# Side-chain swaps in a minibinder against a DUF4265 domain

The surface covered by the binder combines strands, loops and part of a helix on the DUF4265 domain-containing protein of *Stieleria varia*. All structures and outcomes here were computed, not measured in a laboratory.

Target sequence: MTSKTNGLFGNRRSGNLPKAANMSAKKKRADSQKHWVKINFALEQEDGYPPVSSESVWASQASDGTLKIESIPFFTDEATFQDSVAVTDEEGELWFDELIEESDNSLIWIIFMESDGQEVIDDLEAAGCDVERCNESQCAVNIPKNVRLKKIRKLLDQYAHNDELDYAEPILRQGQ

Starting binder: RRRRSLPEFAALRRFVEKLQLAREATGGELVVRAERTDDEVRYSAYDVDDGGTLVAEAVARLR

Modelled complex:
Amino acid sequence: MTSKTNGLFGNRRSGNLPKAANMSAKKKRADSQKHWVKINFALEQEDGYPPVSSESVWASQASDGTLKIESIPFFTDEATFQDSVAVTDEEGELWFDELIEESDNSLIWIIFMESDGQEVIDDLEAAGCDVERCNESQCAVNIPKNVRLKKIRKLLDQYAHNDELDYAEPILRQGQ
Amino acid sequence: RRRRSLPEFAALRRFVEKLQLAREATGGELVVRAERTDDEVRYSAYDVDDGGTLVAEAVARLR
């Protein structure tokens, strides 16, 4: 397998934090009380998939101890961007335990079938979504509160109707 | 329009990985099919240059 998954090799070992964390790094001088940690999510594997038994995401720890997710997850559906979570400490590794407070963000996963999907990603970002690539054919999408889910569904359904992509909605938080 | 259930999407992810390997192994053109019944979704790929041989498959049980 020669998949180019930035999440597996690139974004965790070089100081290349997830996109949201990069924005936080630009604000780091003003927000020096934050503490960055990795939180692990156990993944159930079936038929060799997902290819890993856990997923690590970045979280920020505020001075009051609150842990907030700063990555857009690729595999776990237990929490998403900006959720507040509780963890257990197992020999210095932090593991997801409980969702404490839901953010208003929704999570979508996309597989591109005919291309690398860059046009779709550009359209999603123009519509106000945050996107993180897993590899050349897959990405995870954050839909903030102020972006209408119906608009995003309509955009994606146009491409899906043409068999250019498929998508799932593991976490939906938009109201109406 | 089609929004995948999580089991269905997981099977699609498994299939895409298998499809990529099959494309590398055959070097040829593959026909991809997705079939949904009440009980399952089946993704399959066939090598058209090899008499329609099945070269990749993944199944999700919908129950």

The 63-residue starting binder had no reliably predicted placement on the target. Each variant was compared with the incumbent, the best design up to that point.

## R3N + K18E

R3N + K18E ranked about level with the start. Removing a positive charge from the binder's N-terminal loop and reversing another in its helix left the placement uncertain, and neither swap was kept.

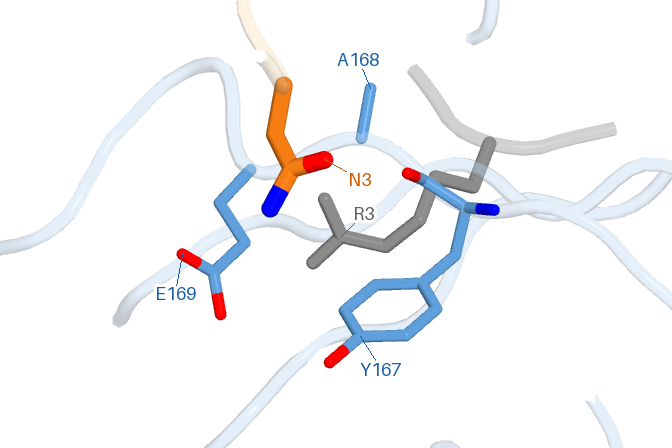
R3N beside target Y167, A168 and E169, with the old binder overlaid on the new pose (old side chain gray, new orange, target residues blue). The close-ups each come from a single predicted structure, whose polar contacts are dashed; only those that persist from model to model count as bonds in the text.

## F9Y

F9Y was predicted to be harmful. It added a hydroxyl to an aromatic ring on the helix, but without a dependable pose the loss could not be traced to a contact.

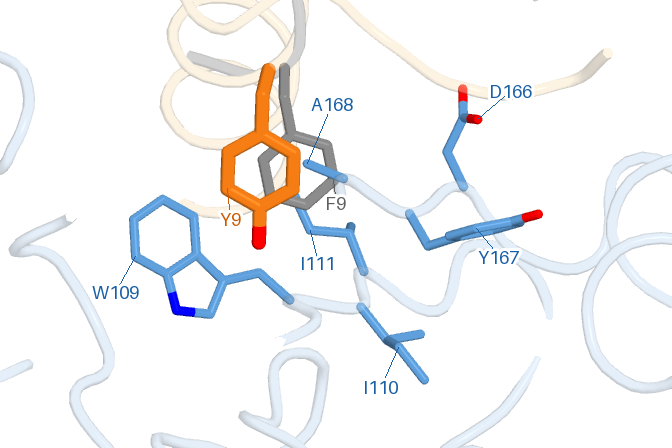
F9Y near target W109, I110, I111 and A168.

## L12I

L12I was predicted to be harmless. The helix isoleucine lay against target I111 and D166, whereas the leucine had no reliable placement. This brought no advantage, so leucine stayed.

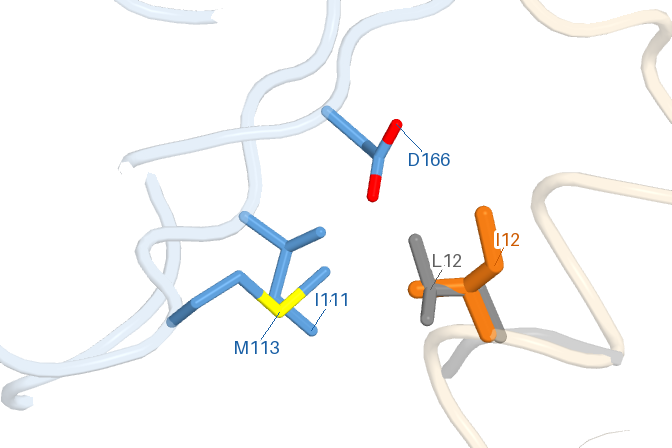
L12I near target I111, M113 and D166.

## L21F

L21F left the ranking essentially unchanged. A larger, aromatic side chain at this helix position did not settle the binder on the target.

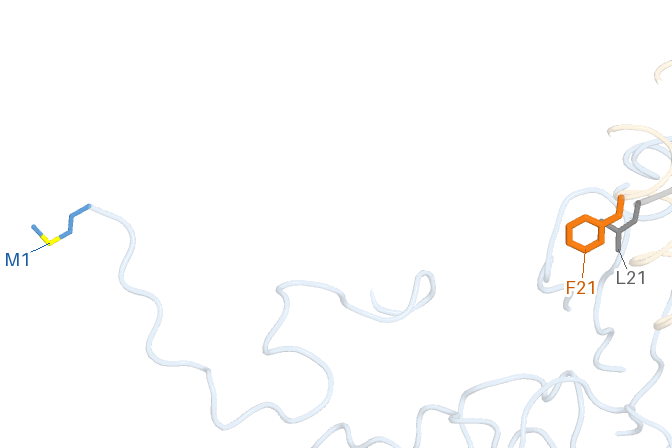
L21F near target M1.

## L6W

L6W came out behind in the prediction. It put a bulky indole at the start of the helix, though the unresolved pose offered no explanation.

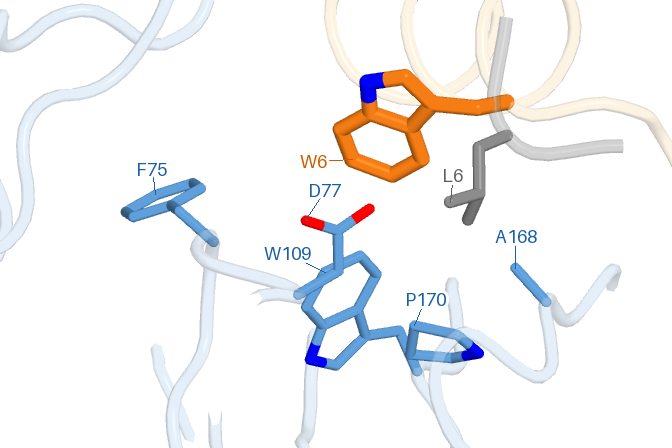
L6W near target F75, W109 and P170.

## R1K + R4K + F9W + L21I

R1K + R4K + F9W + L21I ranked worse. The loop swaps preserved charge and the helix swaps altered hydrophobic shape. The pose remained doubtful, and no single swap could be blamed.

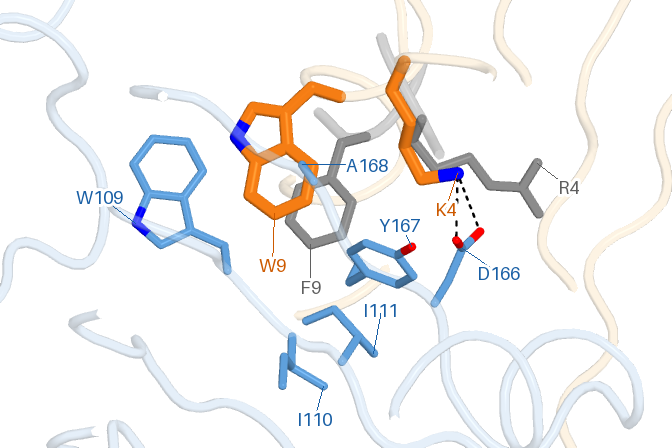
F9W and R4K near target W109, I111, D166 and Y167.

## E17A + T26I + G52D + A58R

E17A + T26I + G52D + A58R was inferior by the score. These changes to the helix and third strand yielded no trustworthy contacts to interpret.

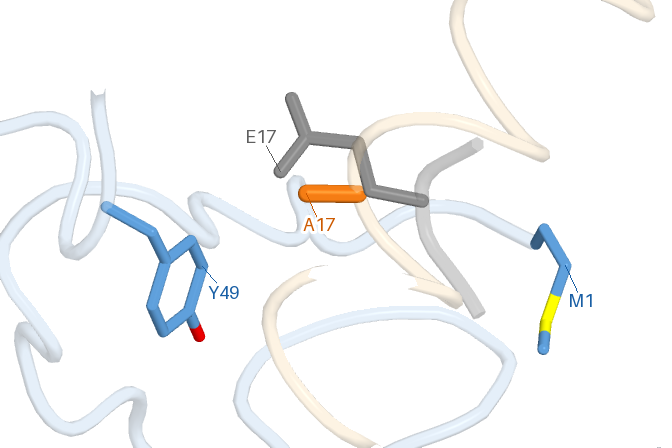
E17A near target M1 and Y49.

## R2W

R2W made little difference to the prediction. Trading a charged loop residue for an aromatic one left the binder without a definite site.

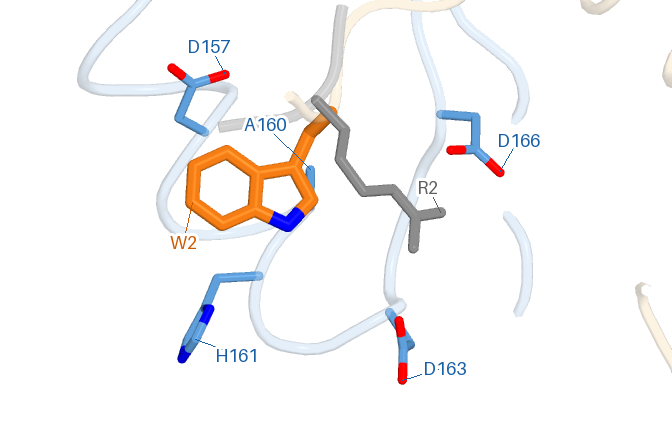
R2W near target D157, A160 and D163.

## A10V

A10V roughly tied with the start, which remained the incumbent. The helix gained a branched side chain, but the pose stayed undetermined.

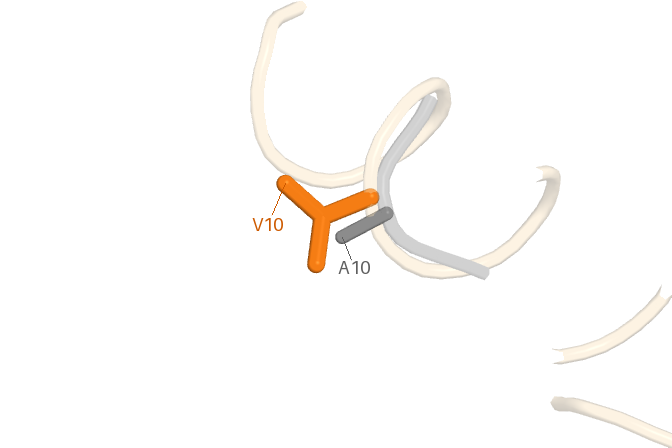
A10V, with no target residue close enough to draw.

## R3S

R3S was predicted to strengthen binding greatly and became the incumbent. The binder now had a defined pose, with its loop serine against target Y167 and E169. Asparagine, tried alongside K18E, had also removed the charge without benefit, so serine's small size may have been what let the loop fit.

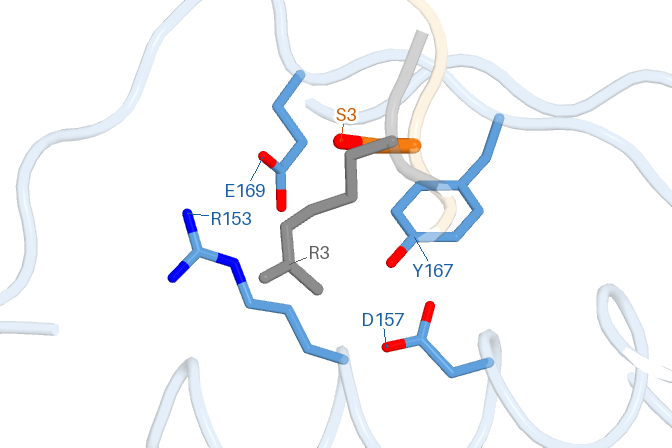
R3S near target R153, D157, Y167 and E169.

## A10L

A10L ranked worse than the R3S incumbent. The helix alanine had grazed target Y49, while leucine only brushed target W109, and binder R2 lost contact with target D157. The added bulk apparently bought no useful packing.

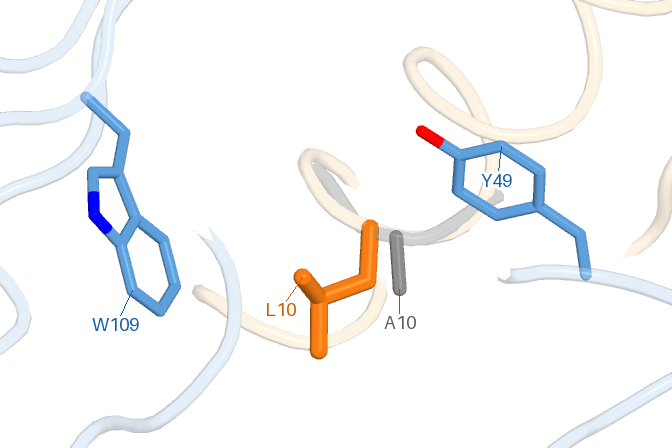
A10L near target Y49 and W109.

## A10V

A10V, now on the R3S background, came out far behind in the prediction. Valine made no lasting target contact, and binder R2 again left target D157. Its β-branching, generally unfavorable in helices, may explain why it fared worse than leucine. The earlier tie perhaps reflected a design with no settled interface to disturb.

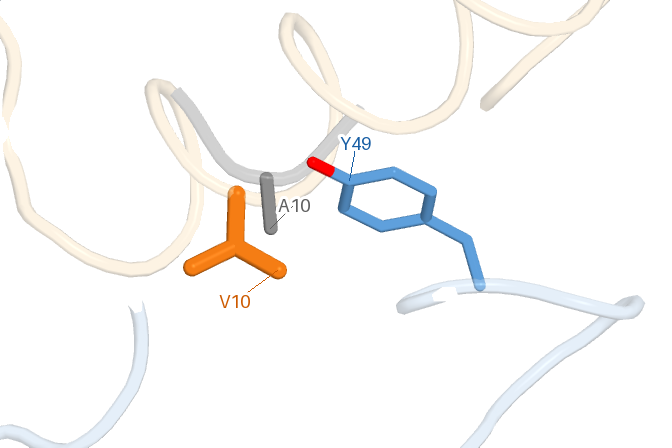
A10V near target Y49.

## L6F

L6F was predicted to weaken binding sharply. Leucine had rested on target P170, but with phenylalanine the binder's placement became uncertain again. Together with L6W, this suggested that aromatic rings fit poorly at the start of the helix.

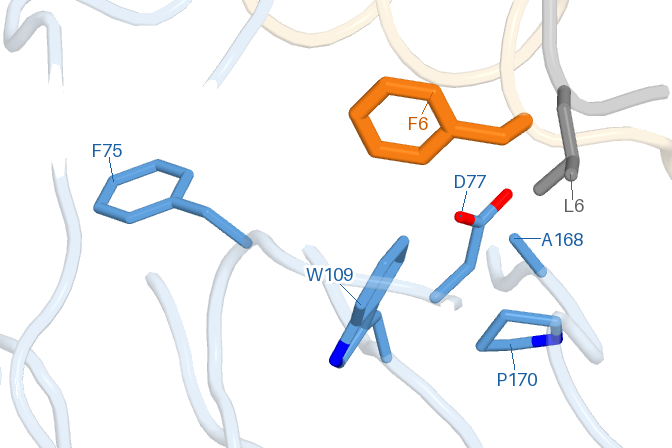
L6F near target F75, W109 and P170.

## R4L + R13F

R4L + R13F ranked far better and took over as incumbent. In the loop, leucine gave up arginine's salt bridge to target D166 but packed against D166 and Y167, retaining the backbone hydrogen bond to Y167. On the helix, R13 had touched target Y49, W109 and I111 and hydrogen-bonded to Q138 and the F74 backbone. Phenylalanine instead lay against Y49, P51 and I111.

The pose shifted. Binder F9 reached target Y49, and binder R14 left Y49 to hydrogen-bond with the backbone of target E46 and D47, while binder K18 lost its salt bridge to D47. Nonpolar side chains plausibly suited this largely hydrophobic patch better than arginines, although the two swaps were not separated.

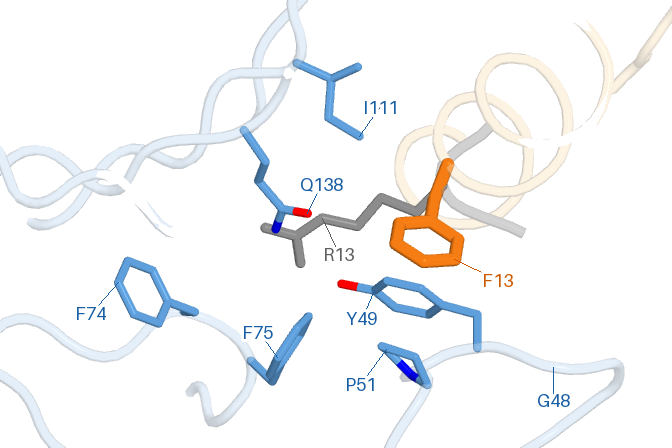
R13F near target Y49, P51, F74, I111 and Q138.

## F9T + F13I

F9T + F13I was far inferior by the score. Binder F9 had spanned target Y49, W109, I110, I111 and A168, of which threonine kept only Y49. Isoleucine at 13 exchanged target P51 for Q138, and binder V16 came off target I111. The smaller helix side chains probably left the hydrophobic center underfilled.

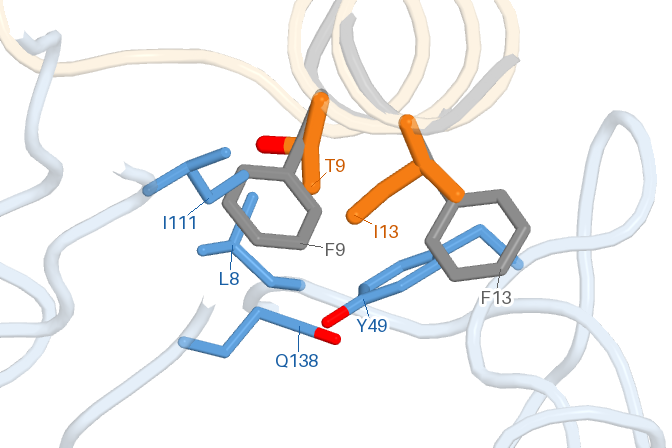
F9T and F13I near target Y49, I111 and Q138, with the old binder overlaid on the new pose.

## L21A + A34P + Y43F + A58H

L21A + A34P + Y43F + A58H was predicted to be helpful and became the incumbent. Positions 21 and 58 had no persistent target contact before or after. In the first strand, proline, which lacks an amide hydrogen, replaced a backbone hydrogen bond to target D163 with packing. In the second, phenylalanine lost tyrosine's contact with target M113 and its hydrogen bond to D166. These mostly subtractive changes did not explain the gain, and no swap could be credited alone.

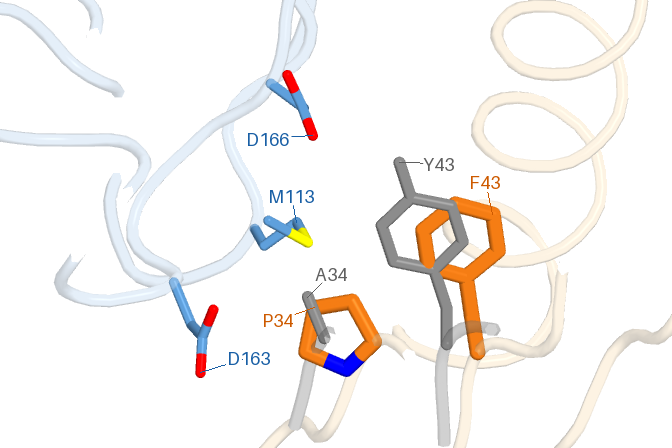
A34P and Y43F near target M113, D163 and D166.

## L6F + R14K + L19A + R23K

L6F + R14K + L19A + R23K ranked far worse. The pose moved, and position 6 went from target W109 to Y49. K14 added a salt bridge to target D47, but A19 lost target M113, and K23 lost arginine's hydrogen bond to the M113 backbone and salt bridge to E114. Binder F13 and V16 also left target I111. L6F had already been damaging alone, so the cost of the other helix swaps remained uncertain.

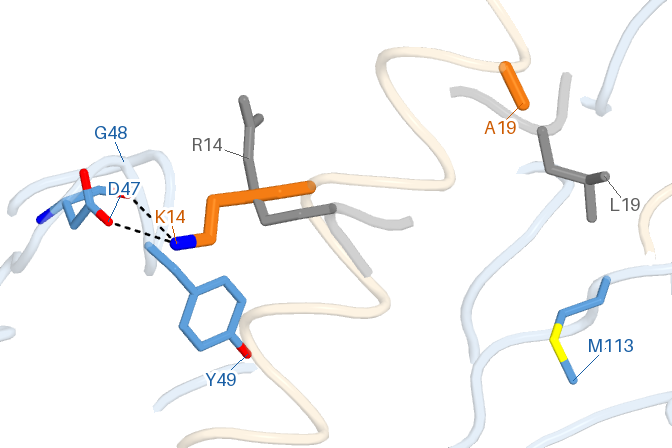
R14K and L19A near target D47, G48, Y49 and M113.

## L6M + L12I + F13V + V32F

L6M + L12I + F13V + V32F was predicted to be very harmful. Methionine extended from target W109 to A168 and P170, and isoleucine kept leucine's partners, I111, M113 and D166. Valine at 13 traded target P51 for Q138, while strand residue F32 lost M113 and only skimmed E114. Binder F9 also left target Y49. Shrinking F13 again accompanied a large drop, suggesting that its ring mattered, though neither variant isolated it.

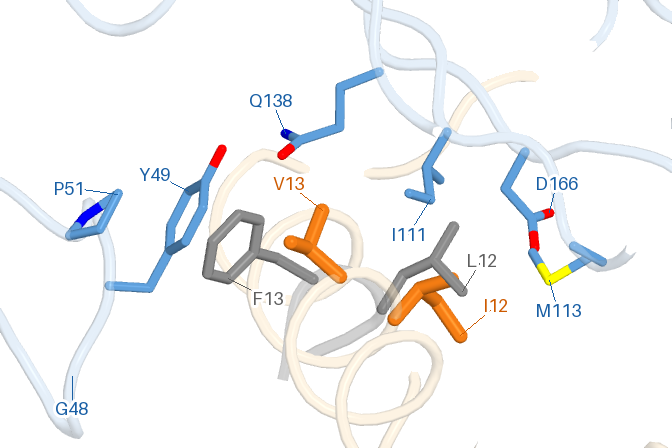
F13V and L12I near target Y49, P51, I111, M113 and Q138.

## What the target wants from a binder

The best design carried R3S + R4L + R13F + L21A + A34P + Y43F + A58H. It ranked far above the start and had a confidently predicted interface.

Final binder: RRSLSLPEFAALFRFVEKLQAAREATGGELVVRPERTDDEVRFSAYDVDDGGTLVAEHVARLR

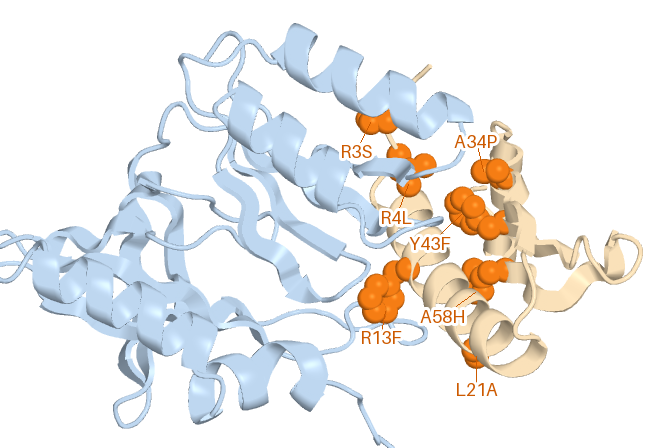
The final complex, with the target pale blue, the binder pale orange and side chains that differ from the start as orange spheres.

The predictions favored a hydrophobic helix face. Binder F9 and F13 covered the patch around target Y49 and I111, flanked by L6 on W109, a small A10 beside Y49, and L12, V16, L19 and strand residue V32 over I111 or M113.

In the binder's loop, they favored a small serine at 3, the only swap predicted to help on its own, which hydrogen-bonded to target E169 in the final model. Beside it, L4 packed on target D166 and Y167 and paired with the Y167 backbone. Arginines met the acidic rim: binder R1 and R36 formed salt bridges with target D166, R23 did so with E114, and R14 bonded to the D47 backbone. Their individual contributions were not isolated.

The predictions disfavored aromatic residues at 6, valine or leucine at 10 once the binder was placed, and tyrosine at 9. On evidence from combined swaps only, they also argued against tryptophan or threonine at 9 and smaller branched residues at 13.